# Reshaping a nanobody against a Rhodococcus DUF3263 protein

The starting design was a 117-residue nanobody (VHH), modelled against a largely helical face of a DUF3263 domain-containing protein from Rhodococcus. Every structure and outcome here is a computed prediction, with no affinity measurement behind it.

Target sequence: MIDDSAIEDMRIIEFARQWLPYGGGTTGDLLVEFGMTPACYIARLDSILAGPTANQLDPNFRDDLRRFVSVRASRPAPTA

Starting nanobody: QVQLQESGGGLVQPGGSLRLSCAASGSIAGVPMVGWYRQAPGKQREPVAISPRGMAPQYAEPVKGRFTISRDNAQNKVYLQMNSLKPEDTAVYYCWLYLGYRGSESWGQGTQVTVSS

Co-folded model of the target and the binder:
């Protein structure tokens, strides 16, 4: 069922899709677009990937996103 | 600035079908999400069908199995095929694009769908 939270998750995924080829996106863009620090963004992506939405993502993109999150979750992101 | 114009609404009997079209003034090929919302009298506008790029479309529970969102990137159109229509589907239907940057959204003017009362 779609609701405001599901649509926000999709916006976050689209931001990731746009910027992942370029290293993930800037701290400034995350704050303006979502009100998030890089750490919150990584945590939110990790949560999305653990839930049912992950099964709907293109497999190549999903694998790239999981790799991106895994690298940043095992090393604390720099603070903004 | 992408402008949107819906068409295909009208009066239909319960159990009938309609296909809504949304013509975009610019390319939709790179648009991250396309969707349809609806607003029934006295209610808030609610999402009906959302088609995120790179994901399967998602639907509101009352319309699952009956409605299908699609897009034609060559003609810059978004469609909503509505089958097995019910009186509770009566609403103004709005085409919606999420443009992916700086919080940009685009909305159509709406098209009335009335399922026979």
């Amino acid at each position: 069922m779609i609701d405001d939270s599901a649509i926000e998750d999709m916006r976050i995924i689209e931001f990731a899709r746009q910027w992942l080829p370029y290293g993930g996106g800037t701290t400034g863009d995350l704050l303006v677009e979502f009100g998030m620090t890089p750490a919150c963004y990584i945590a939110r992506l990790d949560s999305i990937l653990a839930g049912p939405t992950a099964n709907q993502l293109d497999p190549n993109f999903r694998d790239d996103l999981r790799r991106f999150v895994s690298v940043r979750a095992s090393r604390p992101a720099p603070t903004a | 600035q992408v402008q949107l114009q819906e068409s295909g609404g009208g009066l239909v009997q319960p159990g009938g079908s309609l296909r809504l079209s949304c013509a975009a003034s610019g390319s939709i090929a790179g648009v991250p999400m396309v969707g349809w919302y609806r607003q029934a009298p006295g209610k808030q506008r609610e999402p009906v069908a959302i088609s995120p790029r790179g994901m399967a479309p998602q639907y509101a529970e009352p319309v699952k199995g009956r409605f299908t969102i699609s897009r034609d990137n060559a003609q810059n159109k978004v469609y909503l095929q509505m089958n097995s229509l019910k009186p509770e589907d009566t609403a103004v239907y709005y085409c919606w694009l999420y443009l992916g940057y700086r919080g940009s959204e685009s909305w159509g003017q709406g098209t009335q769908v009335t399922v026979s009362s």

Residues are numbered sequentially along each chain, without an antibody numbering scheme. The nanobody's framework Pro47 and CDR2 residues Ile50, Pro52 and Gln58 covered a hydrophobic patch formed by target Ile2, Ile7 and Met10. In CDR1, Pro32 lay against target Glu14, and Met33 against target Met10 and Arg11. Binder Met55 rested on target Thr53, Gln56 and Leu57. Salt bridges joined binder Arg53, Arg102 and Glu105 to target Glu14, Asp29 and Arg11, respectively.

Each variant was built from and compared with the baseline, meaning the best design up to that point.

## CDR2 and the charges around target Arg11 and Glu14

The CDR2 variant P52T/R53H scored below the starting design. Binder Pro52 had rested on target Met10, while binder Arg53 had paired with target Glu14, close to the like charge of Arg17. The variant could not be placed reliably, so its contacts were unknown. Losing the rigid proline, the salt bridge or both may have contributed.

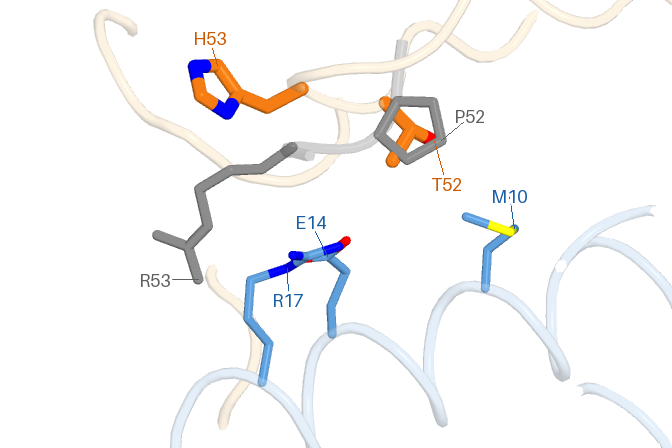
P52T/R53H is shown near target Met10, Glu14 and Arg17, with old side chains in gray, new ones in orange and target residues in blue. Dashes in these pictures mark polar contacts in a single prediction; the text follows the consensus of the predictions, so the two can differ.

A56I, also in CDR2, scored about level with the baseline and was not kept. The alanine had only grazed target Gln56, whereas the larger isoleucine settled against it. Elsewhere, binder Arg102 lost its salt bridge to target Asp29, and the added packing brought no net gain.

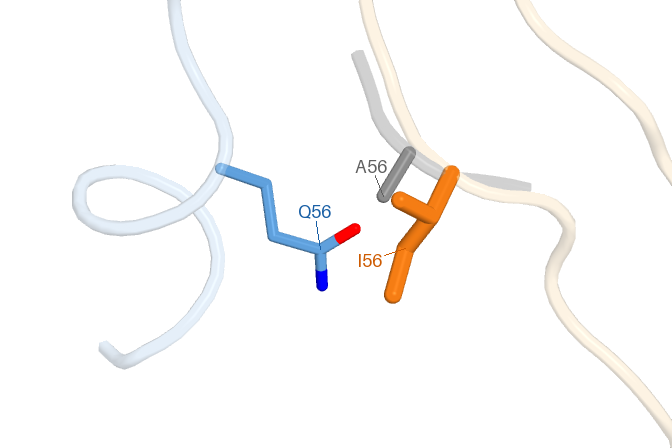
A56I is shown beside target Gln56.

The calculation was indifferent to Y59W. In CDR2, Tyr59 had made marginal contact with target Met1 and Ile2. The tryptophan formed a backbone-to-backbone hydrogen bond with that Ile2, and the backbone of binder Ala56 gained a bond to target Gln56. Despite these new bonds, the baseline stood.

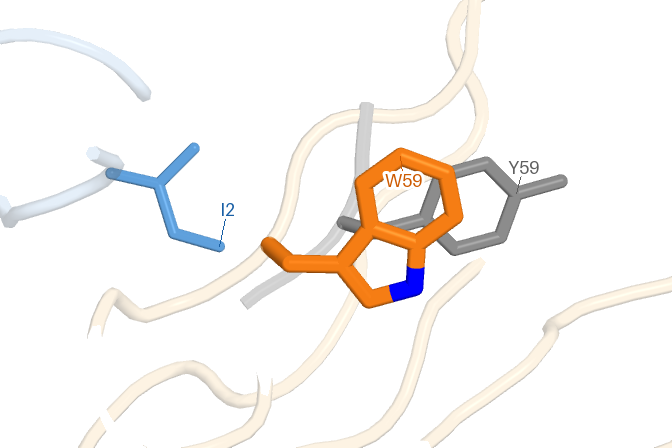
Y59W is shown next to target Ile2.

E105K, a charge reversal in CDR3, was inferior by the score. The glutamate had formed a salt bridge with target Arg11, and no dependable binding arrangement emerged for the lysine variant. Replacing an attraction with a pair of positive charges was a likely cause.

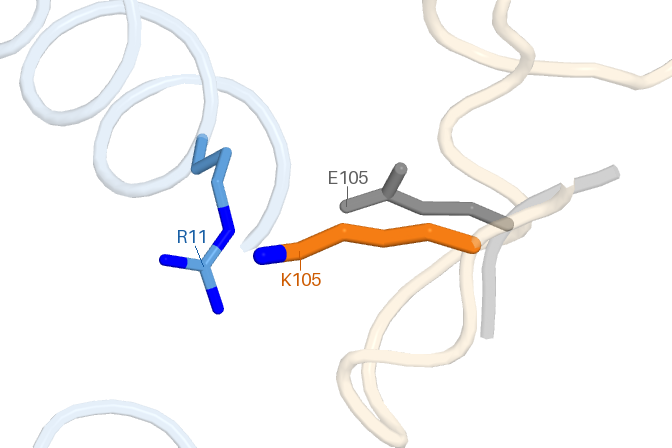
E105K is shown with target Arg11.

R53S/Y59L was favored by the calculation and became the baseline. Binder Ser53 gave up the salt bridge to target Glu14 but hydrogen-bonded to that residue through its backbone, and it placed no positive charge beside target Arg17. Binder Leu59 only brushed target Ile2. Nearby, binder Met33 and Pro52 gained packing against target Glu14, as did binder Ile50 against target Met10, although the bridge from binder Arg102 to target Asp29 disappeared. Relief of repulsion may have let CDR2 sit closer, but neither mutation was tested alone.

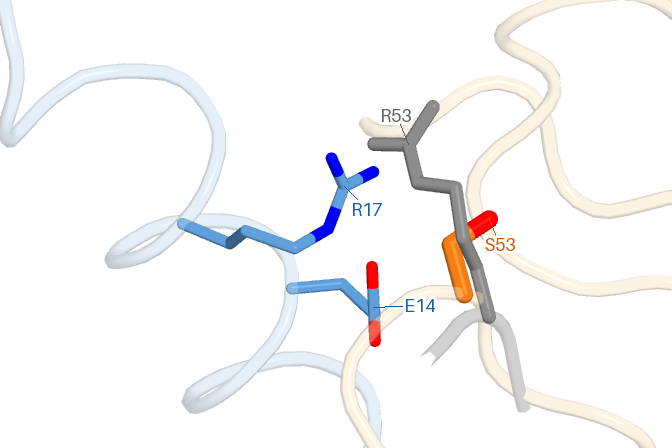
R53S is shown with target Glu14 and Arg17.

## The CDR2 turn and the CDR3 edge near target Glu33

G54Y/G100R scored below the new baseline. The backbone of binder Gly54 had hydrogen-bonded to target Glu14 and Asp58. Tyrosine kept the Asp58 bond, added one to the backbone of target Met10, and lay against target Met10, Ile13, Glu14, Arg17, Leu57 and Phe61. However, binder Met33, Pro52 and Ser53 lost their interactions with target Glu14. In CDR3, Arg100 reached target Gln18, which the glycine had scarcely met, but brought its charge near target Arg17. The losses around Glu14 or this repulsion may have outweighed the extensive new packing.

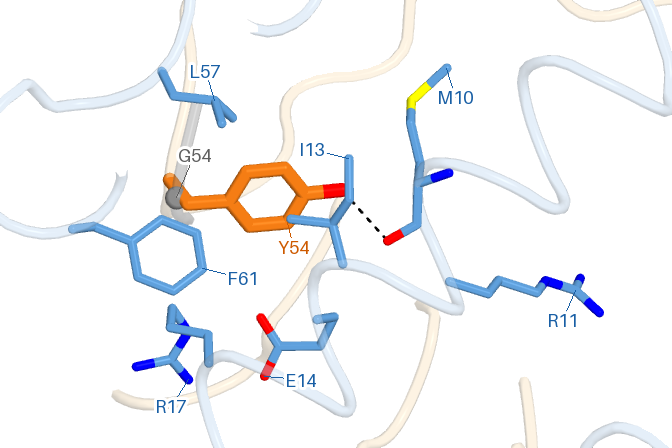
G54Y is shown among target Met10, Ile13, Glu14, Arg17, Leu57 and Phe61.

The calculation disfavored S53R/Y101F. The restored binder Arg53 lost serine's backbone bond to target Glu14 without recovering the salt bridge. In CDR3, Tyr101 had only skimmed target Glu33, whereas phenylalanine nestled against target Phe15, Asp29 and Glu33. Binder Tyr98 also gained a hydrogen bond to target Glu33, while binder Ala56 lost its backbone bond with target Gln56. The gains in CDR3 may have been worth less than the losses in CDR2.

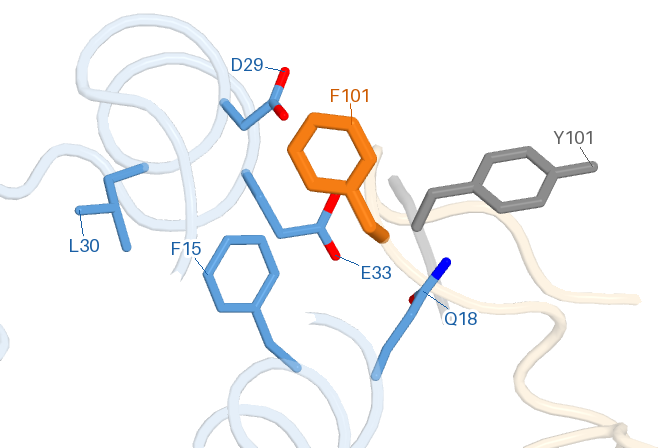
Y101F is shown with target Phe15, Gln18, Asp29, Leu30 and Glu33.

G54R/R102K was inferior to the baseline by the score. Binder Arg54 kept the backbone bond with target Asp58 but lost the one to Glu14, and it pressed against the positively charged target Arg17. Binder Lys102 retained a backbone bond to target Glu33 but lacked arginine's hydrogen bond to the backbone of target Val32. Either mutation could have been responsible.

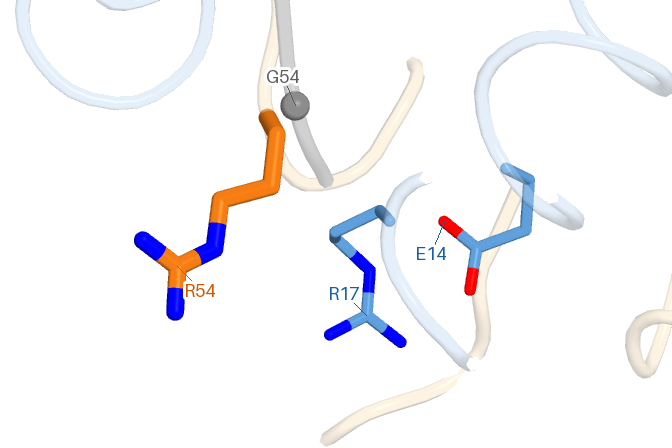
G54R is shown near target Glu14 and Arg17.

Y101H scored above the baseline and was carried forward. Like the tyrosine before it, this CDR3 histidine made only glancing contact with target Glu33. The one gain was in another loop, where binder Ala56 now leaned on target Gln56. The contacts did not clearly explain the improvement.

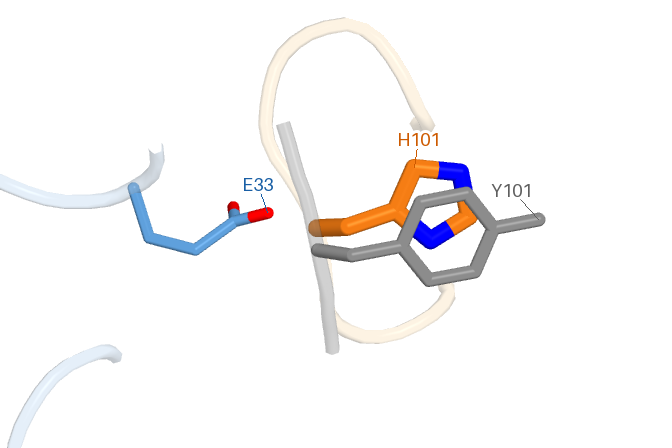
Y101H is shown beside target Glu33.

P32S/R102G, spanning CDR1 and CDR3, was disfavored. Binder Ser32 lay against target Glu14 as proline had, and binder Gly102 preserved the backbone bond to target Glu33, so the contacts offered no explanation. Both mutations tend to loosen a backbone, which may have carried a cost.

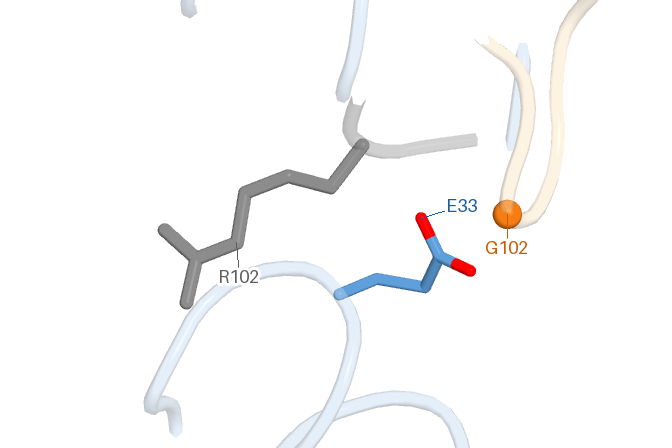
R102G is shown near target Glu33, with the old binder laid onto the new pose.

## The surface around target Met10 and Arg11

W96T, at the base of CDR3, scored far below the baseline. The tryptophan had hardly touched target Arg11, and threonine made no consistent target contact. Binder Met55 gained packing against target Thr53, while binder Ala56 lost its packing against target Gln56. These small shifts hardly accounted for so large a drop, so the tryptophan may instead have supported the nanobody's own loops.

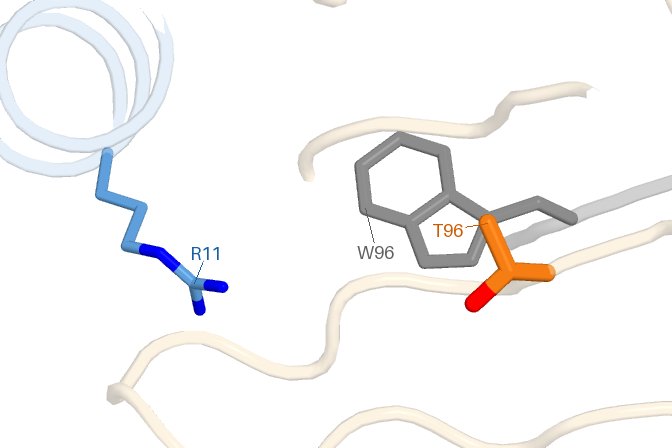
W96T is shown with target Arg11.

The calculation strongly disfavored Y98M/G100R in CDR3. Methionine rested on target Arg11 as tyrosine had, while binder Arg100 found no stable partner where glycine had brushed target Glu33. Binder Ser53 gained a hydrogen bond to target Glu14, but binder Met33 and Pro47 lost packing against target Glu14 and Ile7, respectively, and binder Gly54 lost its bond with target Asp58. Such scattered losses suggested that the whole nanobody sat differently.

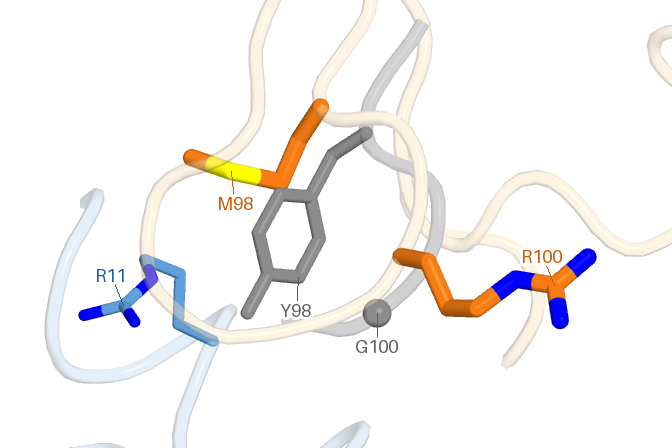
Y98M/G100R is shown with target Arg11.

I50G was far inferior by the score. This CDR2 isoleucine had covered target Ile7 and Met10, and without it the complex could not be modelled with confidence. Glycine has no side chain to bury against that hydrophobic patch, so the mutation probably removed a central support.

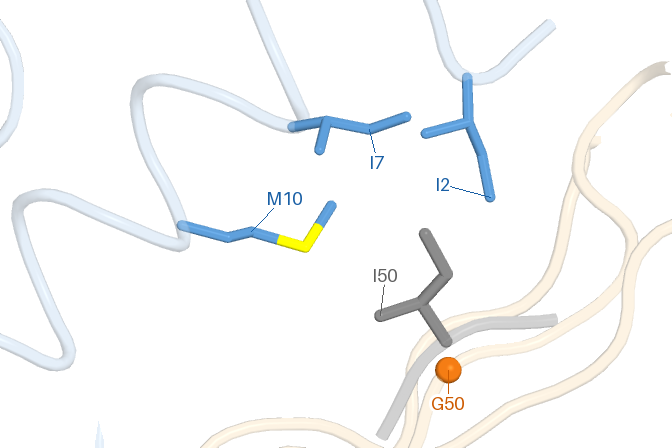
I50G is shown near target Ile2, Ile7 and Met10, with the variant laid onto the earlier design's pose.

E105Q scored below the baseline. Glutamine is about the size of glutamate but neutral, and the binder's salt bridge to target Arg11 gave way to no lasting contact. A new backbone bond from binder Gly103 to target Glu33 did not compensate. Together with E105K, this pointed to negative charge as the useful property at this position.

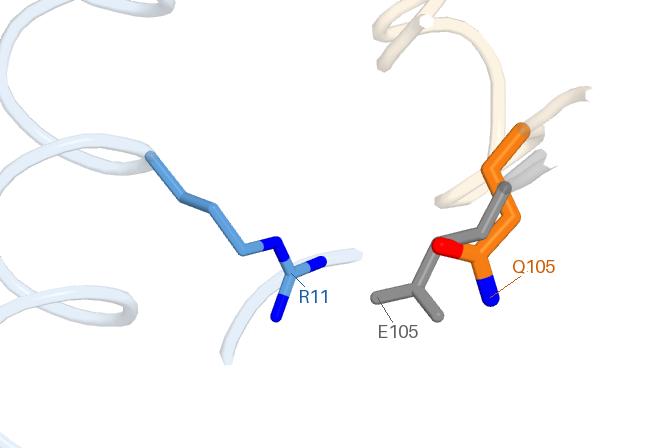
E105Q is shown beside target Arg11.

## CDR2 between target Glu14 and Gln56, and the Arg11 salt bridge

G54P was strongly disfavored by the calculation. Glycine's backbone bonds to target Glu14 and Asp58 both vanished, leaving proline in faint contact with target Arg17. Binder Met33 also lost packing against target Arg11 and Glu14, as did binder Pro52 against Glu14. Proline lacks an amide hydrogen and restricts backbone angles, so it probably could not reproduce the glycine turn.

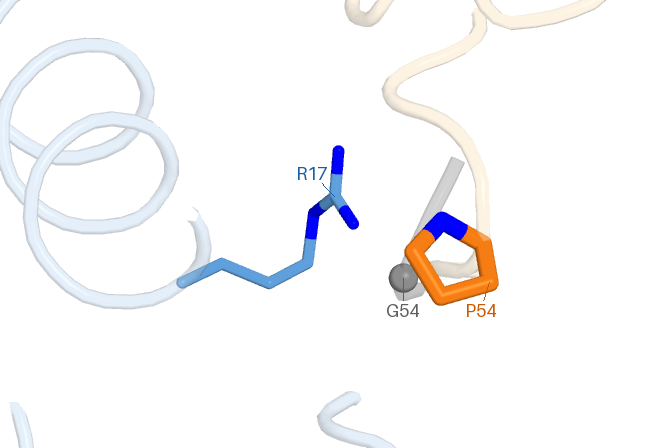
G54P is shown near target Arg17, with the old binder laid onto the new pose.

P52F/G54R scored far below the baseline. Binder Phe52 kept proline's contact with target Met10 but not with Glu14. Binder Arg54 lost both of glycine's backbone bonds and again met the like charge of target Arg17. New contacts appeared, including binder Met55 against target Met10, but binder Ile50 left that methionine, and binder Met33 and Ser53 lost their hold on target Glu14. The bulkier pair seemed to have displaced the loop.

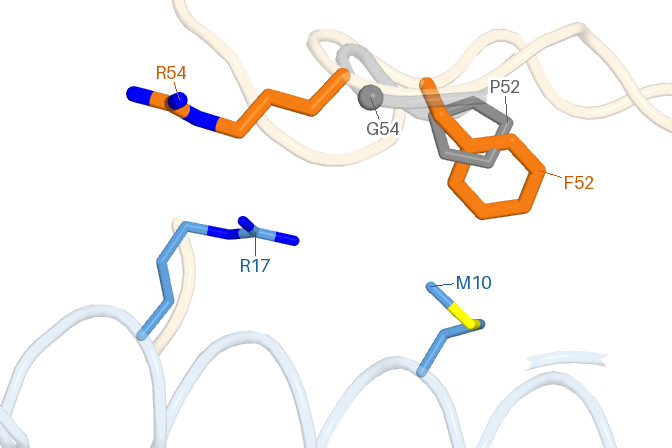
P52F/G54R is shown with target Met10 and Arg17, with the old binder laid onto the new pose.

By the score, S53R/Q58F was far inferior. Binder Arg53 traded the backbone bond to target Glu14 for a salt bridge, once more beside target Arg17. Binder Phe58 touched target Ile2, Met10 and Gln56, where glutamine had rested on Met10 alone. Meanwhile, binder Met33 and Pro52 lost packing against target Glu14, and binder Pro47 against target Ile7. A salt bridge and a broad aromatic contact apparently could not offset that disruption, though the blame could not be assigned to one mutation.

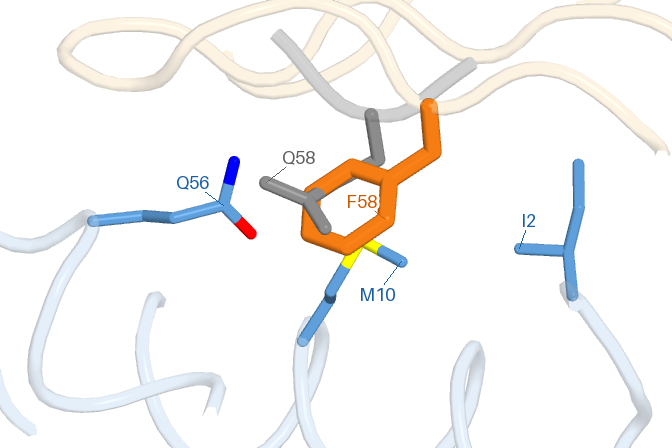
Q58F is shown among target Ile2, Met10 and Gln56.

S53L scored about the same as the baseline, so serine stayed. Leucine preserved the backbone bond to target Glu14 and added contact with target Arg17. This suggested that binder position 53 did not need to be small, and that an uncharged side chain with an intact backbone bond mattered more.

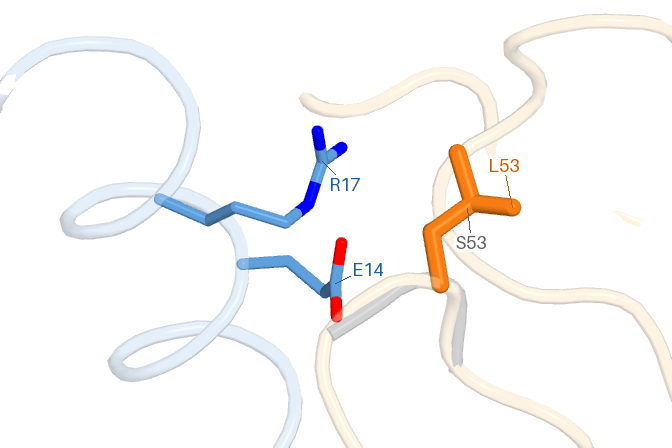
S53L is shown with target Glu14 and Arg17.

A56I/E105D was superior by the score and became the baseline. Binder Ile56 kept alanine's backbone bond and packing with target Gln56, while binder Asp105 maintained the salt bridge to target Arg11 with a shorter side chain. The kinds of contact were unchanged, leaving the gain unexplained. A56I alone had been neutral, but on an earlier baseline, so the credit could not simply go to E105D.

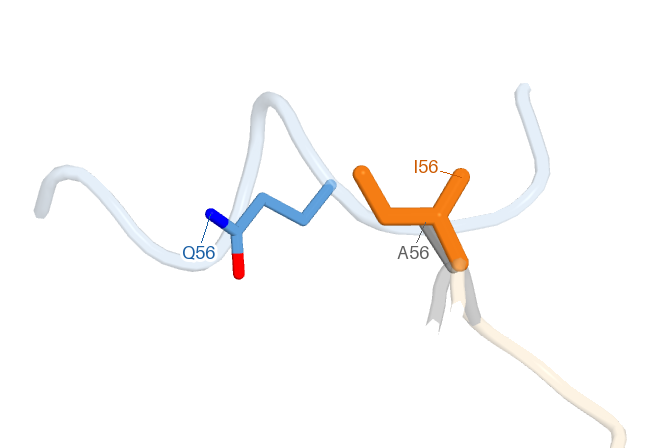
A56I is shown against target Gln56.

## The interface as a whole

The best design overall carried R53S/A56I/Y59L/Y101H/E105D. It scored far above the starting nanobody, and its interface was predicted with confidence.

Final nanobody: QVQLQESGGGLVQPGGSLRLSCAASGSIAGVPMVGWYRQAPGKQREPVAISPSGMIPQLAEPVKGRFTISRDNAQNKVYLQMNSLKPEDTAVYYCWLYLGHRGSDSWGQGTQVTVSS

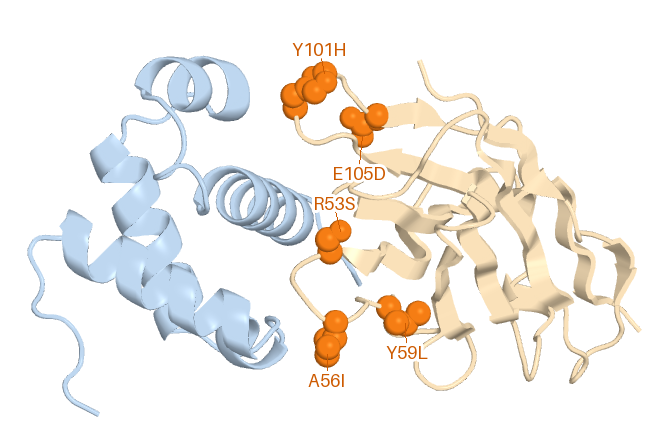
The whole final complex is shown with the target in pale blue, the binder in pale orange and the side chains that differ from the start as orange spheres.

The predictions favored a binder that covered target Ile2, Ile7 and Met10 with nonpolar side chains, notably Ile50, flanked by Met33, Pro47 and Pro52. They also favored a CDR2 backbone close enough to hydrogen-bond with target Glu14, Gln56 and Asp58, with glycine at binder position 54 and an uncharged residue such as serine or leucine at 53. Target Arg11 was best met by an acidic side chain at binder position 105, with binder Tyr98 packed alongside. Binder Trp96 and His101 were preferred over threonine and tyrosine, respectively, despite little direct contact.

The designs that fared worse in the predictions included those that put positive charge near target Arg17, removed the charge facing target Arg11, cut back binder Ile50 or Trp96, or replaced binder Gly54. Added aromatic contacts did not pay when they came with a weaker hold around target Glu14.